# Fitting a minibinder to the loops of flavodoxin

A tyrosine sits in a loop of flavodoxin, offering a broad ring and a hydroxyl group just ahead of a pair of glycines. This small electron-transfer protein is our target, and our binder is a helical miniprotein of 77 residues. Every structure and every effect on binding here is a prediction, presumably a reasonable guess, and none has been measured.

Target sequence: MAQISIFTGSVYGGALLTARALKKDLTEAGHQIRLFEAPELEQLTSHDDAILVCTSTTGQGELPSNLVPFWAEIRDKLPLQNGRPFGVIVLGDSSYGDTYCGAGELMEEALYEIACRKVGDTLRIDAMETVEPEAEALPWAREWAKTLDQTTT

Starting binder: GYEEFLKELEEAMAEMEKILIEANKLMQEGKPKEANKLTKDFLPTIKDPELRDKVKMFASNKIMENGLDEKLLYFLV

Computed backbone of the complex, before any changes:
Amino acid sequence: MAQISIFTGSVYGGALLTARALKKDLTEAGHQIRLFEAPELEQLTSHDDAILVCTSTTGQGELPSNLVPFWAEIRDKLPLQNGRPFGVIVLGDSSYGDTYCGAGELMEEALYEIACRKVGDTLRIDAMETVEPEAEALPWAREWAKTLDQTTT
Amino acid sequence: GYEEFLKELEEAMAEMEKILIEANKLMQEGKPKEANKLTKDFLPTIKDPELRDKVKMFASNKIMENGLDEKLLYFLV
């Protein structure tokens, strides 16, 4: 059983829907999930559970606007997290070229700067190739959560 | 100009709304690949990135406000 805070960045709603499916499925699997649809720094710093970022990327490889203030505050305040585990799921559209998952990289860099530890590989979901992002995200997240249990012992 | 942009936006939103209705029907029939193809064929025809973004936002709002299948949101990423 893992405890996980999901921080969601979404422009058009796809990443939000994916994050809601993650919360439902991981809760059914016996994990304890906090879902933050409007991320704020206090939500991160007031807990010590695993961090799961679930975000889309804009067409220019940038963070969704609801995630920008959260990302900026992390980098401004630098609240050290002492090896706190995190994972990243990023939705992109490869028709935008080489920037289609850049929001994931921006969040990874910010979390590394505050001494978080990435667990597993980033899951990159391409909307041009996938009609059901949750079909990729749910199996990945279940395995990721199991990896957290193994590494926290 | 601005009036030209608004006219193109209105036309694109009207077409997008028709596409969403058809895509929702396909979702109800268990045909998500066909539903996604409708959006994949249309959205790239909008060349202006600002116009395309606004059409995607319109579509997102219509899906949520009109009780369409929420999984259609996946096709807007």
């Amino acid at each position: 059983m893992a405890q996980i805070s999901i921080f969601t960045g979404s422009v058009y709603g796809g990443a939000l829907l994916t994050a809601r499916a993650l919360k439902k499925d991981l809760t059914e699997a016996g994990h304890q999930i906090r879902l933050f649809e409007a991320p704020e720094l206090e939500q991160l710093t007031s807990h010590d559970d695993a961090i799961l970022v679930c975000t889309s990327t804009t067409g220019q490889g940038e963070l969704p606007s609801n995630l920008v203030p959260f990302w900026a505050e992390i980098r401004d305040k630098l609240p050290l997290q002492n090896g706190r585990p995190f994972g990243v799921i990023v939705l992109g559209d490869s028709s935008y070229g080489d920037t289609y998952c850049g929001a994931g990289e921006l969040m990874e860099e910010a979390l590394y700067e505050i001494a978080c530890r990435k667990v597993g590989d980033t899951l990159r979901i391409d909307a041009m190739e996938t009609v059901e992002p949750e079909a990729e995200a749910l199996p990945w997240a279940r395995e990721w959560a199991k990896t957290l249990d193994q590494t926290t012992t | 100009g601005y009036e030209e942009f608004l006219k193109e936006l209105e036309e694109a939103m009207a077409e997008m709304e028709k596409i969403l209705i058809e895509a929702n029907k396909l979702m109800q029939e268990g045909k998500p690949k066909e539903a996604n193809k409708l959006t994949k064929d249309f959205l790239p025809t909008i060349k202006d990135p600002e116009l395309r973004d606004k059409v995607k936002m319109f579509a997102s709002n219509k899906i949520m406000e009109n009780g369409l299948d929420e999984k259609l949101l996946y096709f807007l990423v």

At the start, binder residues Asp53, Lys56, Met57 and Ser60 of helix 3 gather around that tyrosine, the target's Tyr12. Helix 2 touches target Met128 and Val131, while helix 4 reaches from target Gly13 and Leu17 across to Pro133. Each candidate is built from the best design so far, the incumbent, and compared with it.

## Helix 4 and its neighbours

What happens when P32K and K71L alter the rim of the interface? The candidate is expected to be a much weaker binder. Binder Pro32 only grazes target Val131, and binder Lys71 brushes target Leu17, Glu132 and Glu134. The changed binder cannot be placed reliably. Losing a positive charge near the glutamates may matter, but such faint contacts explain little.

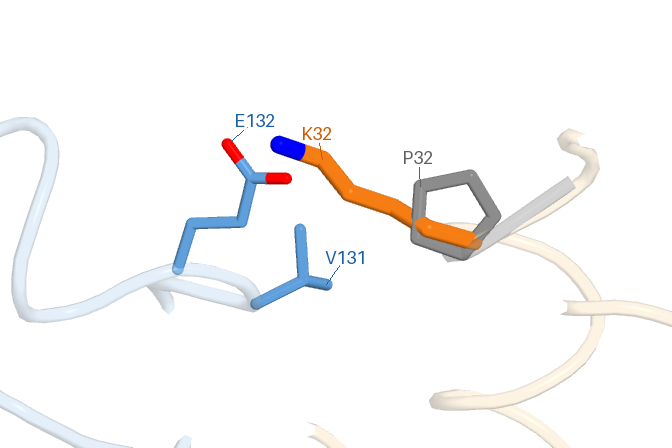
P32K near target Val131 and Glu132, with the candidate laid onto the incumbent's pose, the old side chain gray, the new one orange and target residues blue. Each close-up shows one of several predicted models, with close polar atoms joined by dashes; the discussion ignores those that don't recur across predictions.

How about S60P with V77L? This pair underperforms in silico. Binder Ser60 hydrogen-bonds to the backbone of target Tyr12, and binder Val77 nestles against target Leu91, Gly92 and Ala127. No dependable pose emerges for the candidate. Proline removes the hydroxyl and may bend helix 3, while leucine may crowd the valine's space.

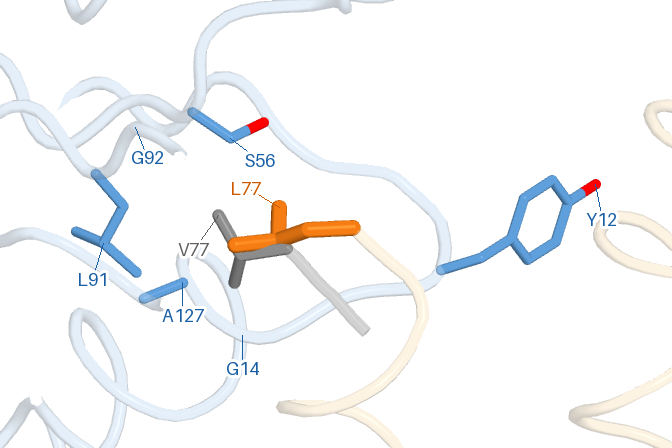
V77L among target Leu91, Gly92 and Ala127.

Can neighbours trade side chains, as in L73Y and Y74L? The result is far inferior by the score. Binder Leu73 lies on target Gly13, while binder Tyr74 spans target Gly14, Leu17, Thr18 and Pro133 and hydrogen-bonds to Glu134. The new contacts are uncertain, but adjacent helical residues point in different directions, so the relocated ring probably cannot reach the same surface.

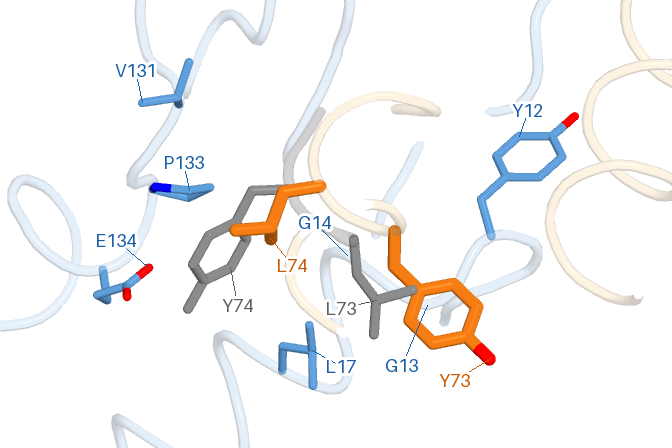
L73Y and Y74L beside target Gly13, Gly14, Leu17 and Pro133.

What do L73K and Y74P do at the same positions? They give what is expected to be a weaker binder. The leucine on target Gly13 and the ring reaching target Glu134 are both gone, and the binder finds no clear placement. Proline also lacks the backbone hydrogen that helices use, so it may unsettle helix 4.

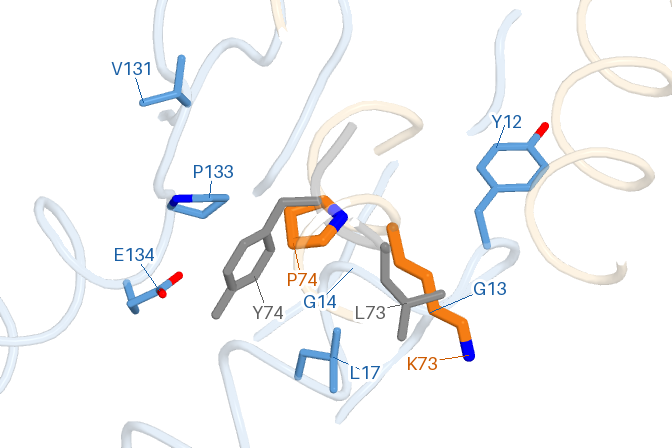
L73K and Y74P near target Gly13, Leu17 and Glu134.

And if L73G comes with F75R? The candidate underperforms the incumbent in silico. Glycine leaves no side chain to cover target Gly13, and arginine puts a charge where binder Phe75 rests on target Val131. Lost nonpolar contact is a plausible cause, although there is no trustworthy pose and neither change is isolated.

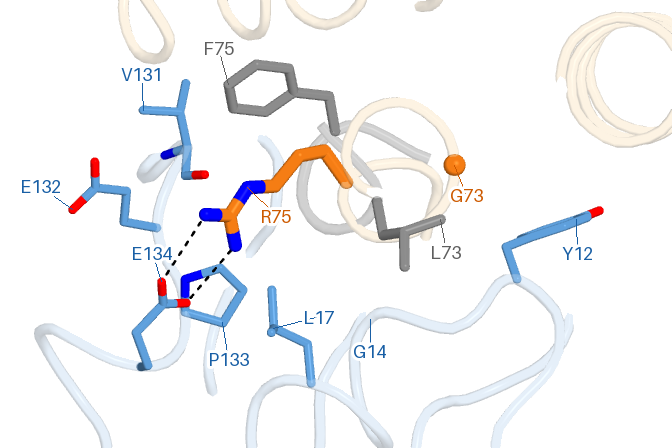
L73G and F75R with target Tyr12, Leu17 and Val131.

How do Y74W and L76V fare, one enlarging a side chain and the other shortening one? Together they are inferior by the score. Tryptophan lacks the hydroxyl that binder Tyr74 offers target Glu134, and valine may fall short of target Tyr12, which binder Leu76 touches. With the new pose unresolved, both remain inferences.

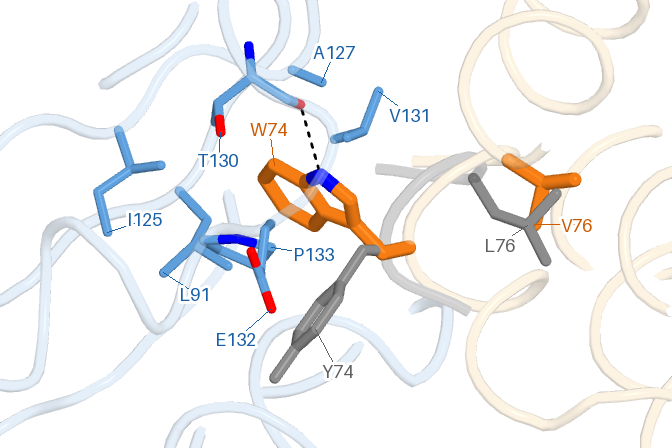
Y74W and L76V with target Ala127, Val131 and Pro133.

What does F75K do by itself? It comes out about level by the score, and the incumbent stays. The phenylalanine's contact with target Val131 gives way to lysine hydrogen bonds with the backbone of target Ala127 and Thr130. Elsewhere, binder Lys56 gains a salt bridge to target Asp93 and binder Asn36 and Asp53 gain hydrogen bonds, while binder Tyr74 leaves target Gly14. Polar gains seem to balance lost packing.

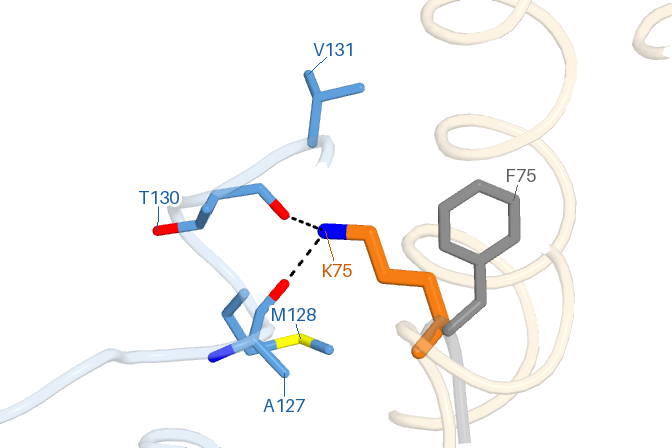
F75K beside target Ala127, Met128, Thr130 and Val131.

## Helix 3 at the tyrosine loop

What follows from combining S60E and F75Y? We expect a much weaker binder. Binder Ser60 sits close enough to bond to the backbone of target Tyr12, where a longer, negative glutamate may fit poorly. The other change adds a hydroxyl to the ring on target Val131. The candidate has no reliable pose to show which matters.

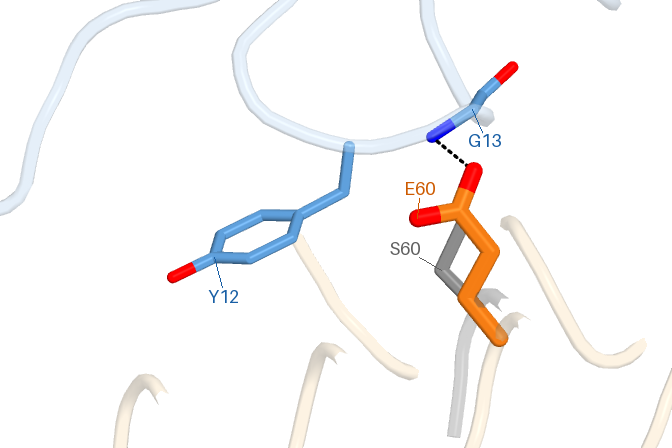
S60E next to target Tyr12 and Gly13.

Does it help to shift bulk between helices with S60Y and L73A? No, this candidate underperforms in silico. A large ring replaces the serine against target Tyr12, and a methyl group replaces the leucine over target Gly13. Crowding at one spot and a gap at the other would make sense, but the binder's placement is too uncertain to tell.

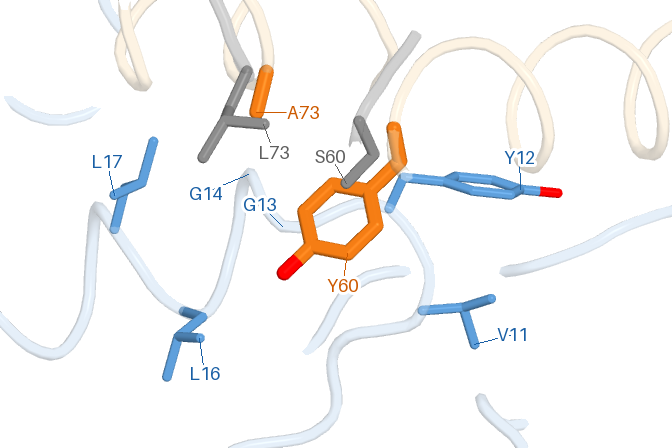
S60Y and L73A around target Val11, Tyr12, Gly13 and Leu17.

## Across the site, from target Asp93 to Glu134

Where do P44Y and Y74N take us? The candidate outperforms the starting design by a wide margin in silico and becomes the incumbent, carrying both changes forward. Binder Pro44 has no lasting contact with the target, whereas Tyr44 hydrogen-bonds to target Asp93 and lies against Asp93, Ser95 and Met128. New hydrogen bonds also link binder Lys40 to the backbone of target Thr130, binder Arg52 to target Ser95, and binder Asp53 to target Tyr96.

Binder Asn74, meanwhile, keeps only target Pro133 from the tyrosine's broad footprint. The new patch on helix 2 probably outweighs that loss, and removing a proline may steady the helix, though the changes are not tested apart.

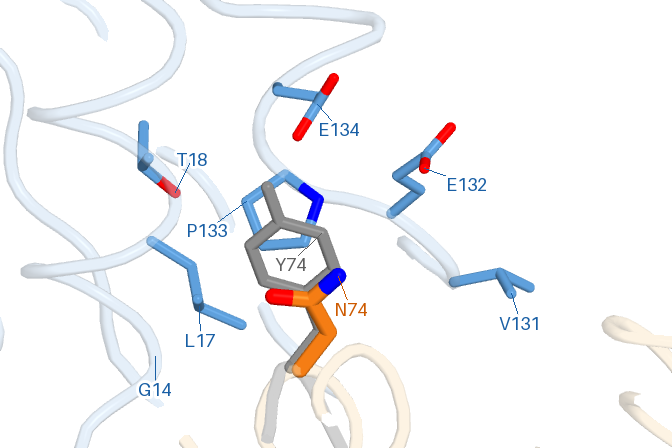
Y74N facing target Leu17, Thr18, Pro133 and Glu134.

How does this incumbent respond to S60F and K71L? The result is far inferior by the score. Phenylalanine cannot supply the serine's hydrogen bond to target Tyr12, and leucine cannot keep the salt bridge that binder Lys71 now makes with target Glu132. Either loss could contribute, and no convincing pose is found.

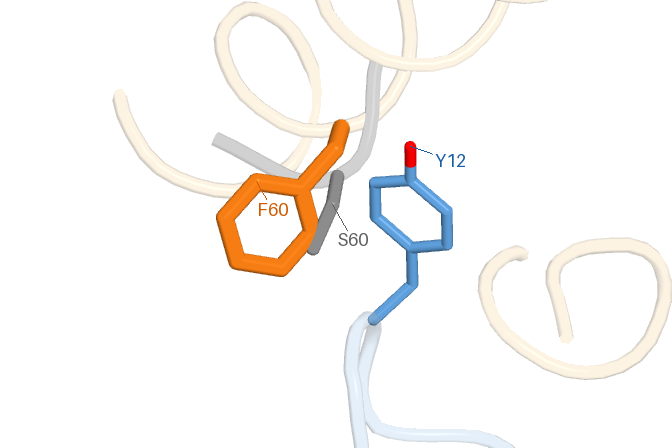
S60F against target Tyr12.

What is the effect of N36H alone? It is expected to make a stronger binder, and it joins the incumbent. Like asparagine, binder His36 touches target Val131, but it also hydrogen-bonds to the backbone of target Ala127. Binder Lys40 gives up its backbone bonds to target Ala127 and Thr130 for a salt bridge with Asp93, and binder Asp53 stops packing against target Tyr96. The credit belongs to histidine, perhaps because it satisfies the loop backbone and frees the lysine to pair with a charge.

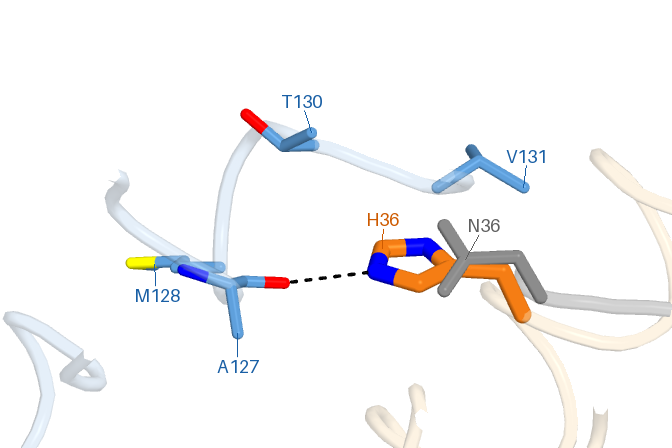
N36H alongside target Ala127, Met128, Thr130 and Val131.

What if K56W and N74F add aromatic rings? The candidate underperforms badly in silico. Binder Phe74 reaches target Leu17 and Glu134 as well as Pro133. Binder Trp56, however, stays on target Tyr12 without the lysine's hydrogen bond to target Tyr96. The links from binder His36 to target Ala127 and from binder Lys40 to target Asp93 also disappear, suggesting that extra packing does not repay a disrupted polar network.

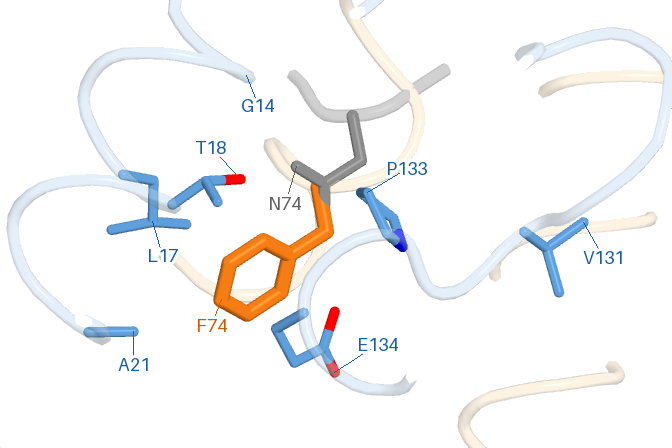
N74F near target Leu17, Pro133 and Glu134.

What of another aromatic pair, D53Y and N74Y? This candidate is superior by the score, and both changes pass into the incumbent. Binder Tyr53 trades the aspartate's hydrogen bonds to target Tyr12 and Tyr96 for packing against Tyr12. The restored binder Tyr74 covers target Gly14, Leu17, Thr18 and Glu132 through Glu134, and it hydrogen-bonds to Glu134, as phenylalanine cannot. Binder Tyr44 also shifts from target Met128 to Tyr96. The recovered footprint at position 74 is an appealing explanation, but Tyr53 may share the credit.

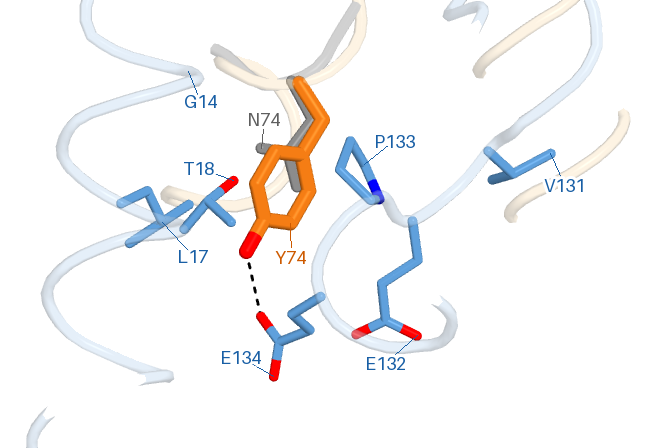
N74Y amid target Gly14, Leu17, Thr18, Pro133 and Glu134.

## Around target Val131, Gly13 and Tyr96

How does K33F fare alongside L73E? A much weaker binder is expected. Binder Phe33 settles on target Val131, which the lysine only skims, and binder Glu73 still lies on target Gly13. The contacts alone do not explain the drop. One possibility is the cost of burying a carboxylate against glycine with no positive partner.

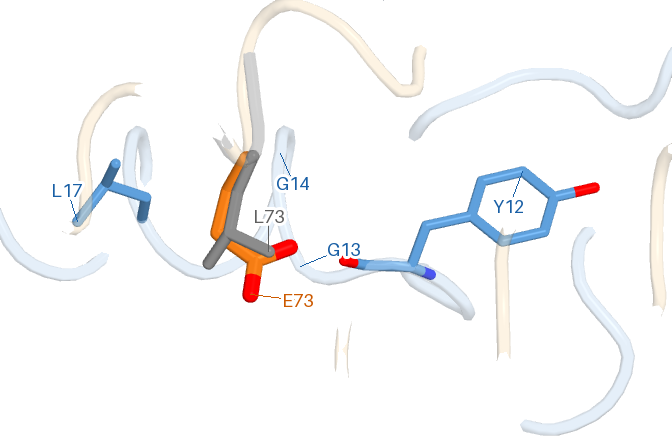
L73E over target Tyr12, Gly13, Gly14 and Leu17.

Do K33R and Y53M move the balance? The candidate performs about the same in silico, so neither is kept. Binder Arg33 makes fuller contact with target Val131, and binder Met53 takes over the packing against target Tyr12. In this pairing at least, a flexible nonpolar chain seems able to stand in for the ring.

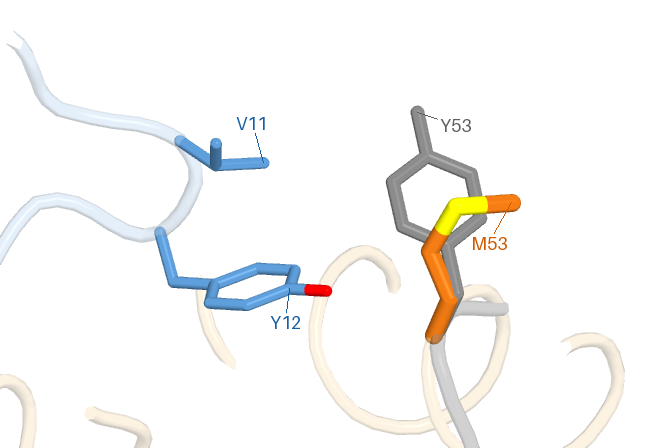
Y53M beside target Val11 and Tyr12.

What happens when H36K adds a lysine and K56M removes one? The pair is inferior by the score. Binder Lys36 keeps the histidine's bond to the backbone of target Ala127 and adds bonds to Met128 and Thr130. Binder Met56 holds target Tyr12 but loses Tyr96, and binder Lys40 leaves target Ala127. As with tryptophan at position 56, losing the hydrogen bond to target Tyr96 may be the costly part.

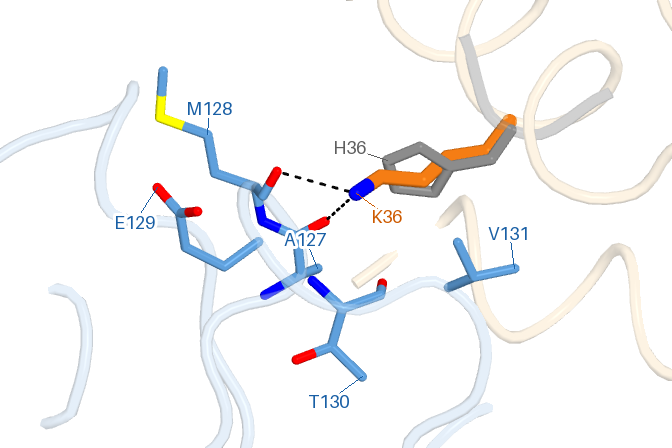
H36K along the target loop from Ala127 to Val131.

And how do L43Y and Y74Q compare with the incumbent? They underperform it heavily in silico. Binder position 43 stays marginal, brushing target Asp93 instead of Tyr96. Binder Gln74 hydrogen-bonds to target Thr18 and Glu134 but covers less of the site than tyrosine. Packing is also lost between binder Tyr44 and target Tyr96, and between binder Lys71 and target Glu132. Hydrogen bonds may be a poor substitute for the ring, or Tyr43 may disturb the binder's own fold.

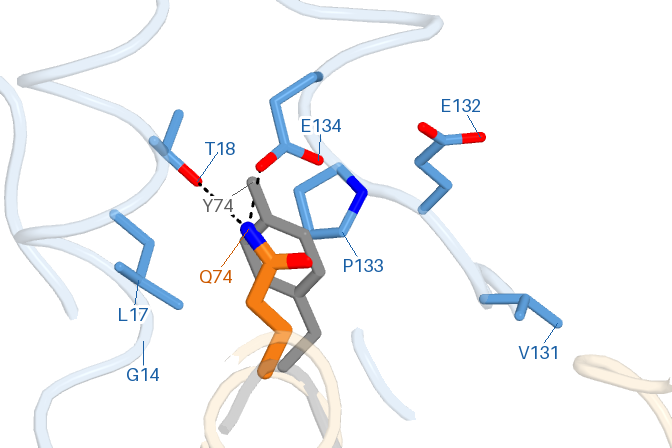
Y74Q facing target Gly14, Leu17, Thr18, Pro133 and Glu134.

## The whole interface

The best design overall carries N36H, P44Y and D53Y, with position 74 back at its original tyrosine. It is expected to be a much stronger binder than the starting design, and its interface is predicted with confidence.

Final binder: GYEEFLKELEEAMAEMEKILIEANKLMQEGKPKEAHKLTKDFLYTIKDPELRYKVKMFASNKIMENGLDEKLLYFLV

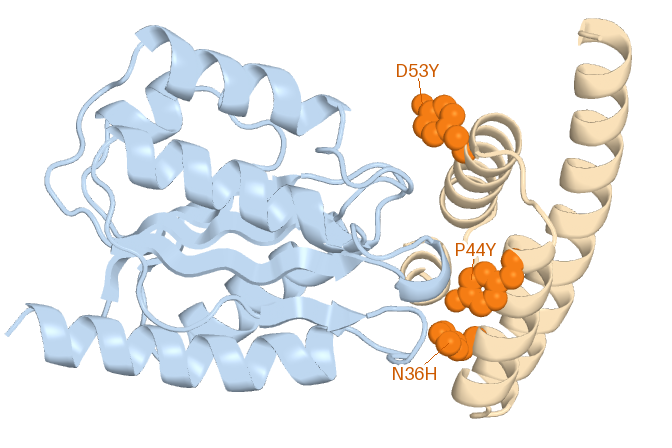
The final complex, with the target pale blue, the binder pale orange and side chains that differ from the start as orange spheres.

So what does flavodoxin want from a binder? On helix 2, the predictions favor a tyrosine at position 44 reaching target Asp93, Ser95 and Tyr96, and a histidine at 36 bonding to the backbone of target Ala127, with binder Lys40 paired to target Asp93. Of the retained changes, only the histidine is tested alone.

Around target Tyr12, they favor a small hydrogen-bonding serine at binder position 60, a packing side chain such as tyrosine or methionine at 53, and a lysine at 56 that also reaches target Tyr96. On helix 4, they favor leucine at 73 over target Gly13, lysine at 71 near target Glu132, and tyrosine at 74 spanning target Leu17 to Glu134. Binder position 75 accepts either phenylalanine or lysine.

The predictions lean against proline, bulk or charge at binder position 60, against replacing the leucine at 73, and against nonpolar substitutes for the lysines at 56 and 71. These cautions all come from paired changes, so each describes a pattern across candidates and leaves the individual cause open.